Target, DUF721 domain-containing protein: MKRIKDILNSVIEDIGIKKRVEVAEFVNFAQDFFFRNFGEEITHLFVKKKVLFVGVKSPALRTELQMKKLYLINKVNQEFGKEVIEDIRFIRGK

Starting nanobody, numbered sequentially along the chain: QVQLVESGGGLVQAGGSLRLSCAASGRTSSIVNMGWFRQAPGKERESVAAIQLLIGRTHYADSVKGRFTISRDNSKNTVYLQMNSLKPEDTAVYYCAARVGGYSDYSGGYDYWGQGTQVTVSS

Predicted complex (target, then binder):
Amino acid sequence: MKRIKDILNSVIEDIGIKKRVEVAEFVNFAQDFFFRNFGEEITHLFVKKKVLFVGVKSPALRTELQMKKLYLINKVNQEFGKEVIEDIRFIRGK
Amino acid sequence: QVQLVESGGGLVQAGGSLRLSCAASGRTSSIVNMGWFRQAPGKERESVAAIQLLIGRTHYADSVKGRFTISRDNSKNTVYLQMNSLKPEDTAVYYCAARVGGYSDYSGGYDYWGQGTQVTVSS
């Protein structure tokens, strides 16, 4: 039973590693995506529980992006090639 | 790799209207911003209007706000400048410009320029 349990734990760890790598690759992609479109307005990005958080300096731009949220979710996932995120939250930039 | 062709310029009386078009061809998928600039004789080229192609965010020079409208077609390969309530001071060569994306250049530098179209507003 130890050998079967060890094999299962190894498989679970490999799956978890692949997911973490995918999220990191997605964050790098999303950072480039938002920065090339909006430049220095974009201060920071991270993913938490399938939500992409994007820091935006200008309150006006933040509001405009929020109004386009559903379009942007689909656009970012489509250009990445996988549906990694389910939501985007535009937050106050630093 | 990106070519811009302006059209729609001409002679118009003060108070009239013109619609400029800018057709982009080539590697247009890399374009993130398009804009209109103008240059009158003896003056520096100035920004008139710009549009961010991802979400359609627009910007206008104070001198044209409320009179000029920048827009784009559904393909995002053509942008327009609707110029209403034209004044003699609007007389200039109008240039279309495009900025392709990059990691750092938010400074407003434009990478590609059209050859320009003359707009002349008579009194």

No experimental measurements were used; all structures and binding effects are computational predictions.

## Mutant 1

The N33→S substitution in CDR1 was predicted to be roughly neutral with respect to affinity. The asparagine had only grazed target N37, and serine made no stable contact. Binder Q52 lost its hydrogen bond to the target N37 backbone, at little apparent cost. The starting sequence remained the working design.

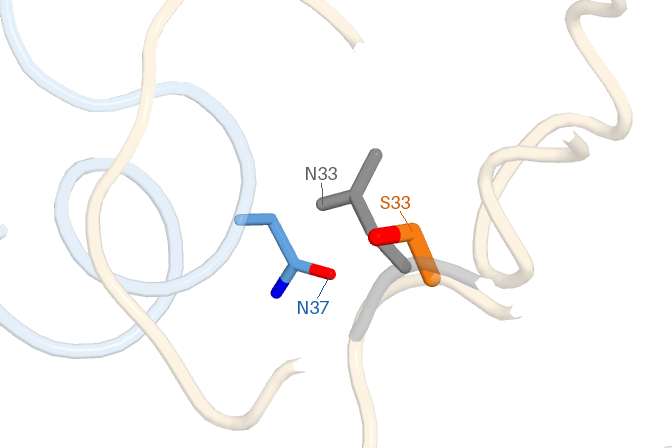
N33→S beside target N37, with the old side chain gray, the new one orange and the target blue. Only one of the repeated predictions is pictured each time, with dashes for its possible hydrogen bonds; a bond that most other predictions lack is treated as absent in the text.

## Mutant 2

L53→G, G101→P and Y106→P rendered the binder less potent in the prediction and were discarded. Position 53 made no stable contact either way, and position 101 still grazed target R36, but proline lost the packing of Y106 against target G39. Altered loop flexibility may also have contributed.

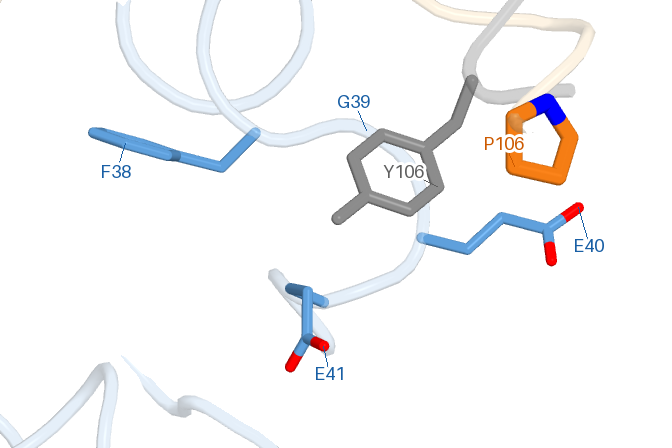
Y106→P with target F38, G39, E40 and E41.

## Mutant 3

The L54→R, Y103→M, Y106→I variant showed greatly reduced predicted binding and was rejected. No reliable pose emerged. In CDR2, L54 had nestled among target F33, N37, F38, Y71, L72 and K75, a largely nonpolar pocket likely to resist arginine. The tyrosines contacting target D32 and G39 were also replaced, so the cause was not isolated.

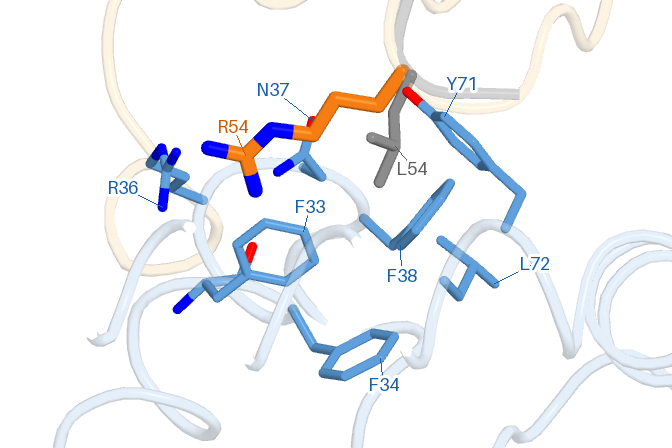
L54→R overlaid on the earlier pose, with target F33, F38, Y71 and L72.

## Mutant 4

I55→M, G102→E and Y106→L sharply reduced predicted affinity and were dropped. The complex could not be modelled with confidence. I55 had packed against target F38, L65 and K68, where flexible methionine may fit less well than branched isoleucine. Either CDR3 substitution, near target R36 and G39 respectively, could share the blame.

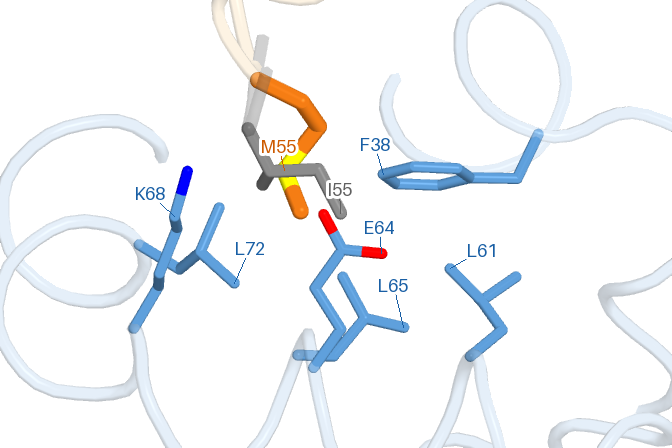
I55→M with target F38, L65 and K68.

## Mutant 5

Y103→K rendered the binder more potent in the prediction, and this mutant became the working design. The CDR3 tyrosine had rested against target D32, whereas lysine made no stable contact. Longer-range attraction to that aspartate was conceivable, but the contacts did not explain the gain.

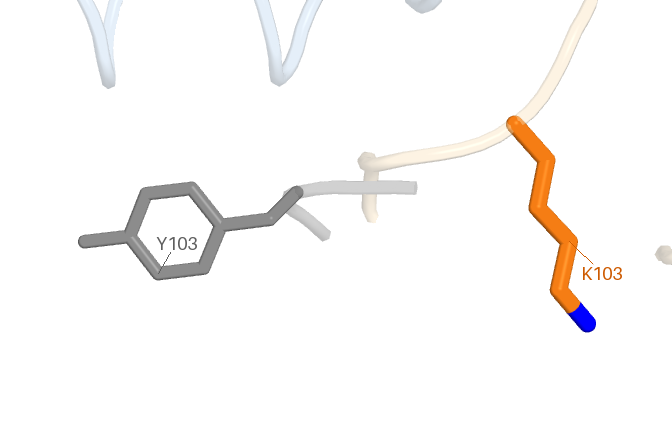
Y103→K, with the old binder overlaid on the new pose and no target residue close enough to draw.

## Mutant 6

The Y106→F variant showed reduced predicted binding, so tyrosine was kept. In the working design, Y106 no longer made a stable target contact, and neither did phenylalanine. Why removing the hydroxyl mattered was unclear.

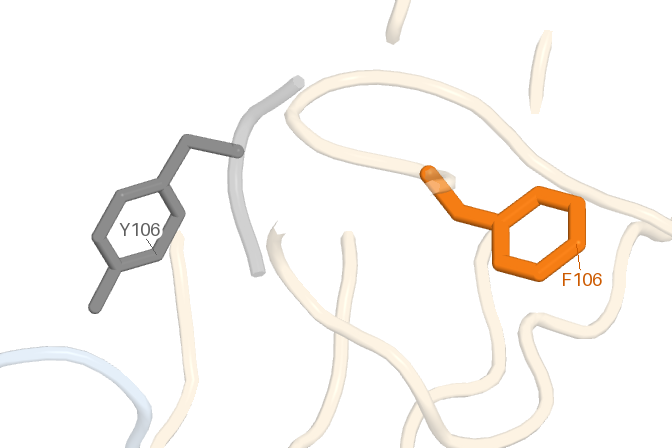
Y106→F, with the old binder overlaid on the new pose and no target residue close enough to draw.

## Mutant 7

G56→D, R57→W and D105→R enhanced predicted affinity, and all were carried forward. In CDR2, R57 had packed against target L61 and E64, forming a salt bridge with the latter. Tryptophan gave up that bridge but extended the packing to target A60, suggesting that a broad ring suits this patch. Positions 56 and 105 made no stable contacts before or after.

The backbone of binder I55 gained a hydrogen bond to target K68, and binder R99 gained one to the target N37 backbone. Binder V32 lost contact with target R36, as did binder L54 and K76 with target Y71. No single substitution could be credited.

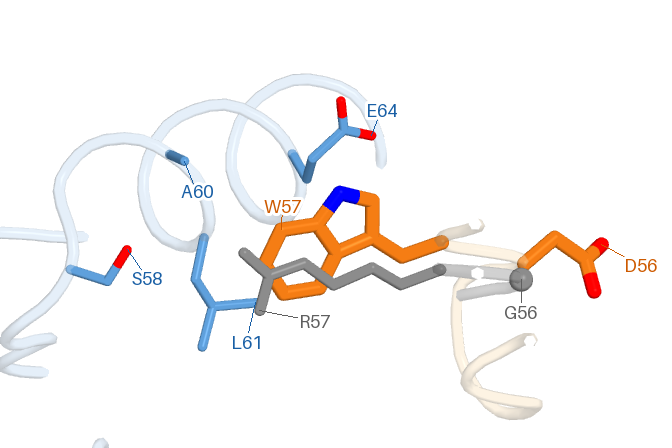
R57→W and G56→D with target S58, A60, L61 and E64.

## Mutant 8

L54→N rendered the binder far less potent in the prediction and was rejected. Leucine had contacted target F33, N37, F38, L72 and K75; with asparagine, no credible pose remained. Because the two are similar in size, this lone substitution suggested that the pocket depends on nonpolar packing.

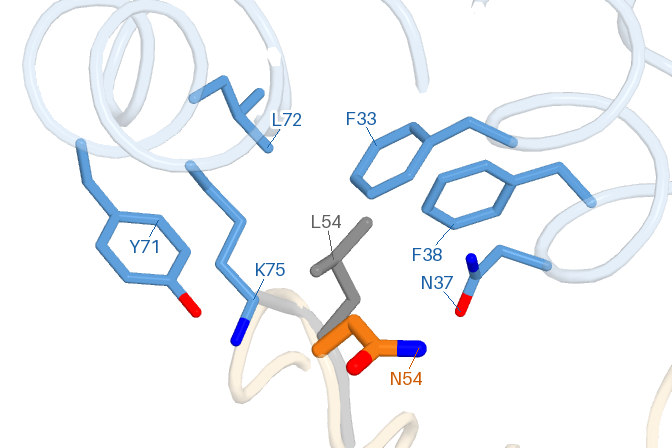
L54→N overlaid on the earlier pose, with target F33, F38, L72 and K75.

## Mutant 9

The Q52→E, I55→E, Y106→F variant showed much weaker predicted binding and was discarded. Its pose was unreliable. Q52 had hydrogen-bonded to target N37, I55 had packed against target F38, L65, K68 and L72, and Y106 had lain against target E40. Placing two carboxylates beside target F38 was probably costly, although Y106→F had already been unfavorable alone.

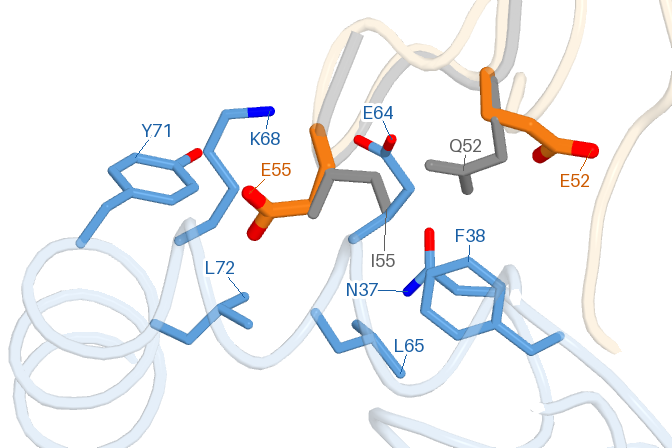
I55→E and Q52→E overlaid on the earlier pose, with target N37, F38, L65 and K68.

## Mutant 10

I55→L, R99→V and G101→Q greatly reduced predicted affinity and were not retained. L55 lacked isoleucine's contact with target L72 and its backbone hydrogen bond to target K68. V99 traded a hydrogen bond to the target N37 backbone for packing against target R36, while Q101 reached target F33 and hydrogen-bonded to target N37.

The pose shifted, and binder L54 left target F33, N37 and F38 while gaining Y71. The new contacts apparently could not offset this displacement.

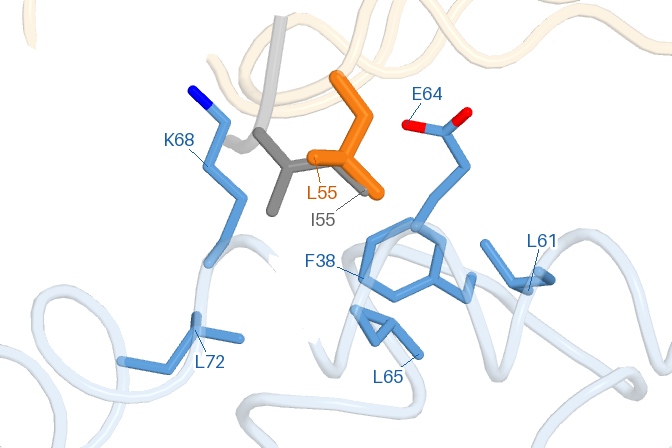
I55→L with target F38, E64, L65, K68 and L72.

## Mutant 11

R99→K, G102→D and Y106→R rendered the binder more potent in the prediction, yielding a new working design. K99 lost arginine's hydrogen bond to the target N37 backbone, and binder Q52 regained one there. Position 102 still only grazed target R36, and R106 lost tyrosine's packing against target E40. Charge complementarity with R36 and E40 may have helped, but no salt bridge appeared and the individual contributions were unresolved.

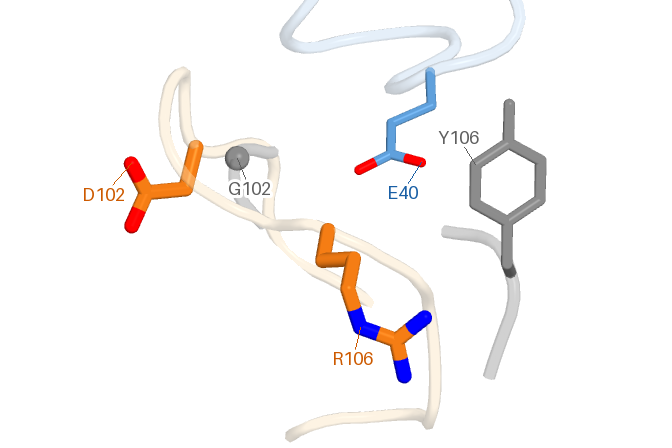
Y106→R and G102→D near target E40, with the old binder overlaid on the new pose.

## Mutant 12

The G101→D, K103→L, R106→K variant showed reduced predicted binding and was set aside. D101 and L103 both packed against target R36, and K106 brushed target E40, where the previous residues had made marginal contact at most. Added contact thus brought no benefit; the loop's less positive charge was one possible reason.

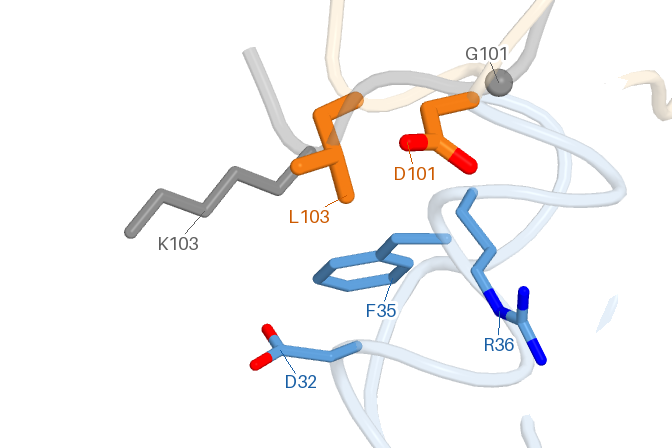
K103→L and G101→D with target D32, F35 and R36.

## Mutant 13

Q52→R, R105→Y and R106→Y sharply reduced predicted affinity and were rejected. R52 still packed against target F38 but lost both of glutamine's hydrogen bonds to target N37, a plausible source of the decline. Y105 made no stable contact. Neither new packing of Y106 against target F35, F38 and G39 nor a salt bridge from binder K103 to target D32 rescued the mutant.

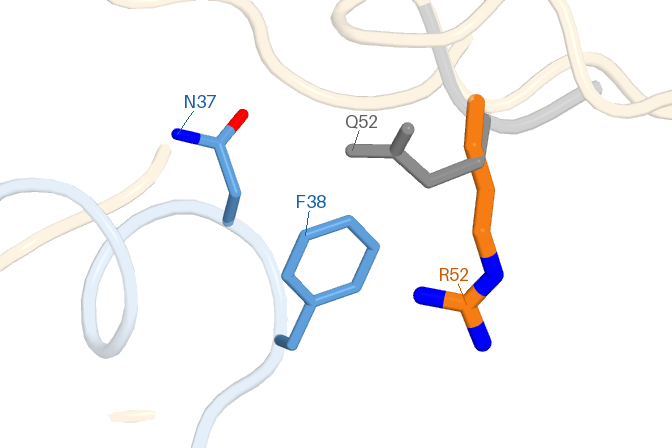
Q52→R with target N37 and F38.

## Mutant 14

W57→R, G101→P and D102→G rendered the binder less potent in the prediction and were dropped. Arginine restored the salt bridge with target E64 but lost target A60, and binder I55 no longer packed against target E64. P101 rested against target R36, which G102 no longer reached. The result was consistent with a preference for tryptophan at 57, without isolating it.

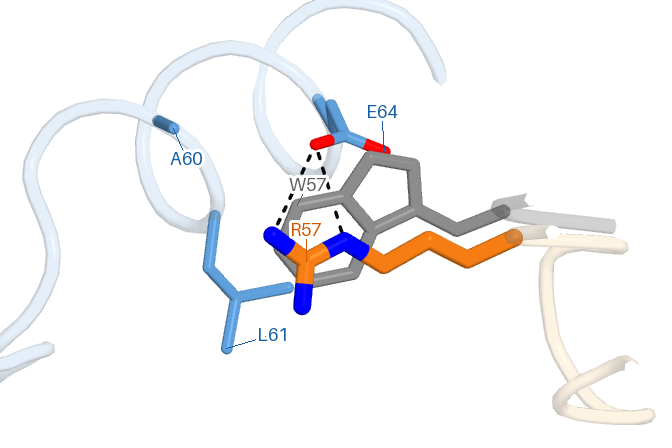
W57→R with target A60, L61 and E64.

## Mutant 15

The V32→N, L54→Q, R105→Y variant showed greatly reduced predicted binding and was discarded. No dependable pose was found. V32 had packed against target N37, and R105 had only grazed target F35. Glutamine at 54 again put a polar amide in place of the pocket-filling leucine, probably the main liability given mutant 8.

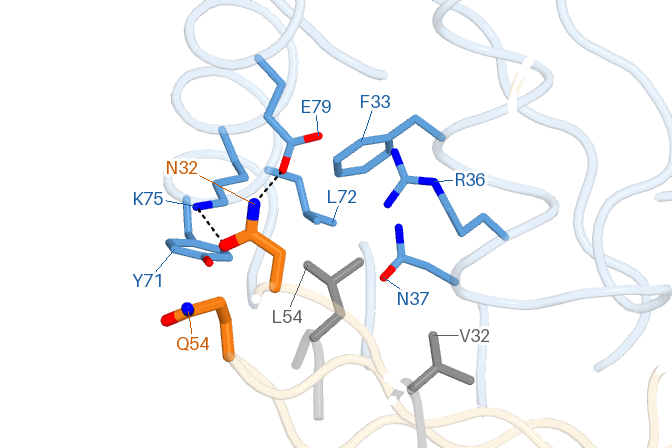
L54→Q and V32→N with target F33, R36, N37 and L72.

## Mutant 16

The V32→A substitution reduced predicted affinity, so valine was retained. Valine had packed against target N37, whereas the shorter alanine only brushed target R36 and N37. Binder I55 also lost contact with target E64, suggesting that bulk at this CDR1 position helps seat CDR2.

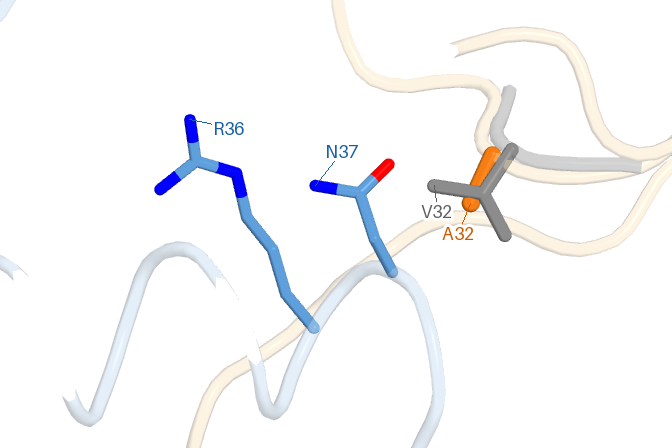
V32→A with target R36 and N37.

## Mutant 17

L54→F, D102→Y and K103→H rendered the binder far less potent in the prediction and were rejected. The binding mode became uncertain. Phenylalanine is nonpolar but may have been too large for the pocket around target F33, F38 and L72. The other substitutions removed marginally contacting charges adopted in earlier gains and could also have contributed.

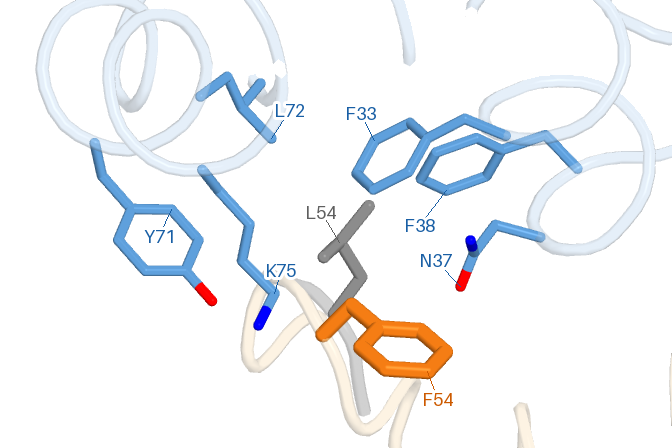
L54→F overlaid on the earlier pose, with target F33, F38, L72 and K75.

## Mutant 18

The L54→V, I55→F, R105→L variant showed much weaker predicted binding and was not kept. It could not be placed reliably on the target. Valine may have underfilled the leucine pocket, while phenylalanine may have crowded the site of I55 among target F38, E64, L65, K68 and L72. The simultaneous loss of R105, which had brushed target F35, left the cause open.

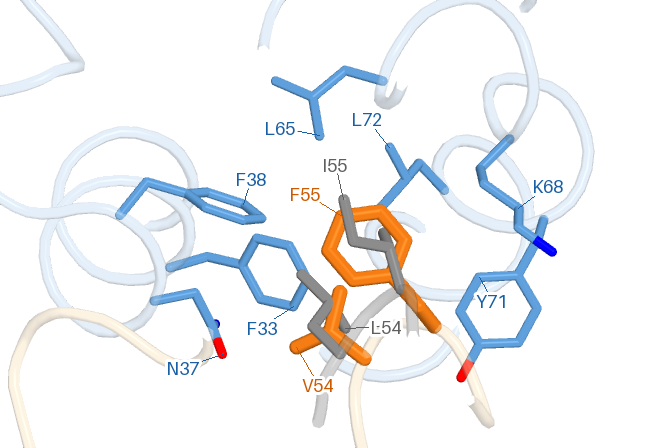
I55→F and L54→V with target F33, F38, L65, K68 and L72.

## Final design and target preferences

Mutant 11 was the best overall, with far better predicted binding than the start and a confidently modelled interface. It carried G56→D, R57→W, R99→K, G102→D, Y103→K, D105→R and Y106→R.

Final sequence: QVQLVESGGGLVQAGGSLRLSCAASGRTSSIVNMGWFRQAPGKERESVAAIQLLIDWTHYADSVKGRFTISRDNSKNTVYLQMNSLKPEDTAVYYCAAKVGDKSRRSGGYDYWGQGTQVTVSS

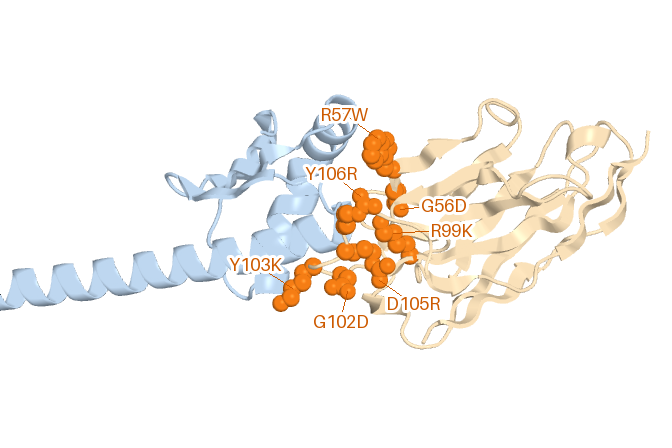
The final complex, with the target pale blue, the binder pale orange and side chains differing from the start as orange spheres.

The predictions favored an interface carried by CDR2 against the target's helices. Binder position 54 called for leucine, packed among target F33, N37, F38, L72 and K75; every mutant replacing it lost a reliable pose, although only asparagine was tested alone. Isoleucine was favored at 55, against target F38, L65, K68 and L72, and tryptophan at 57, over target A60, L61 and E64. Glutamine at 52 supplied hydrogen bonds to target N37, and valine at 32 packed against the same residue. The evidence at 52, 55 and 57 came only from combined substitutions.

In CDR3, the predictions favored charged, mostly basic side chains with little direct contact, although only K103 was shown to help by itself. They argued against polar residues or size changes at 54 and 55, charge at 52, shortening V32, and adding CDR3 contacts at the expense of CDR2's fit.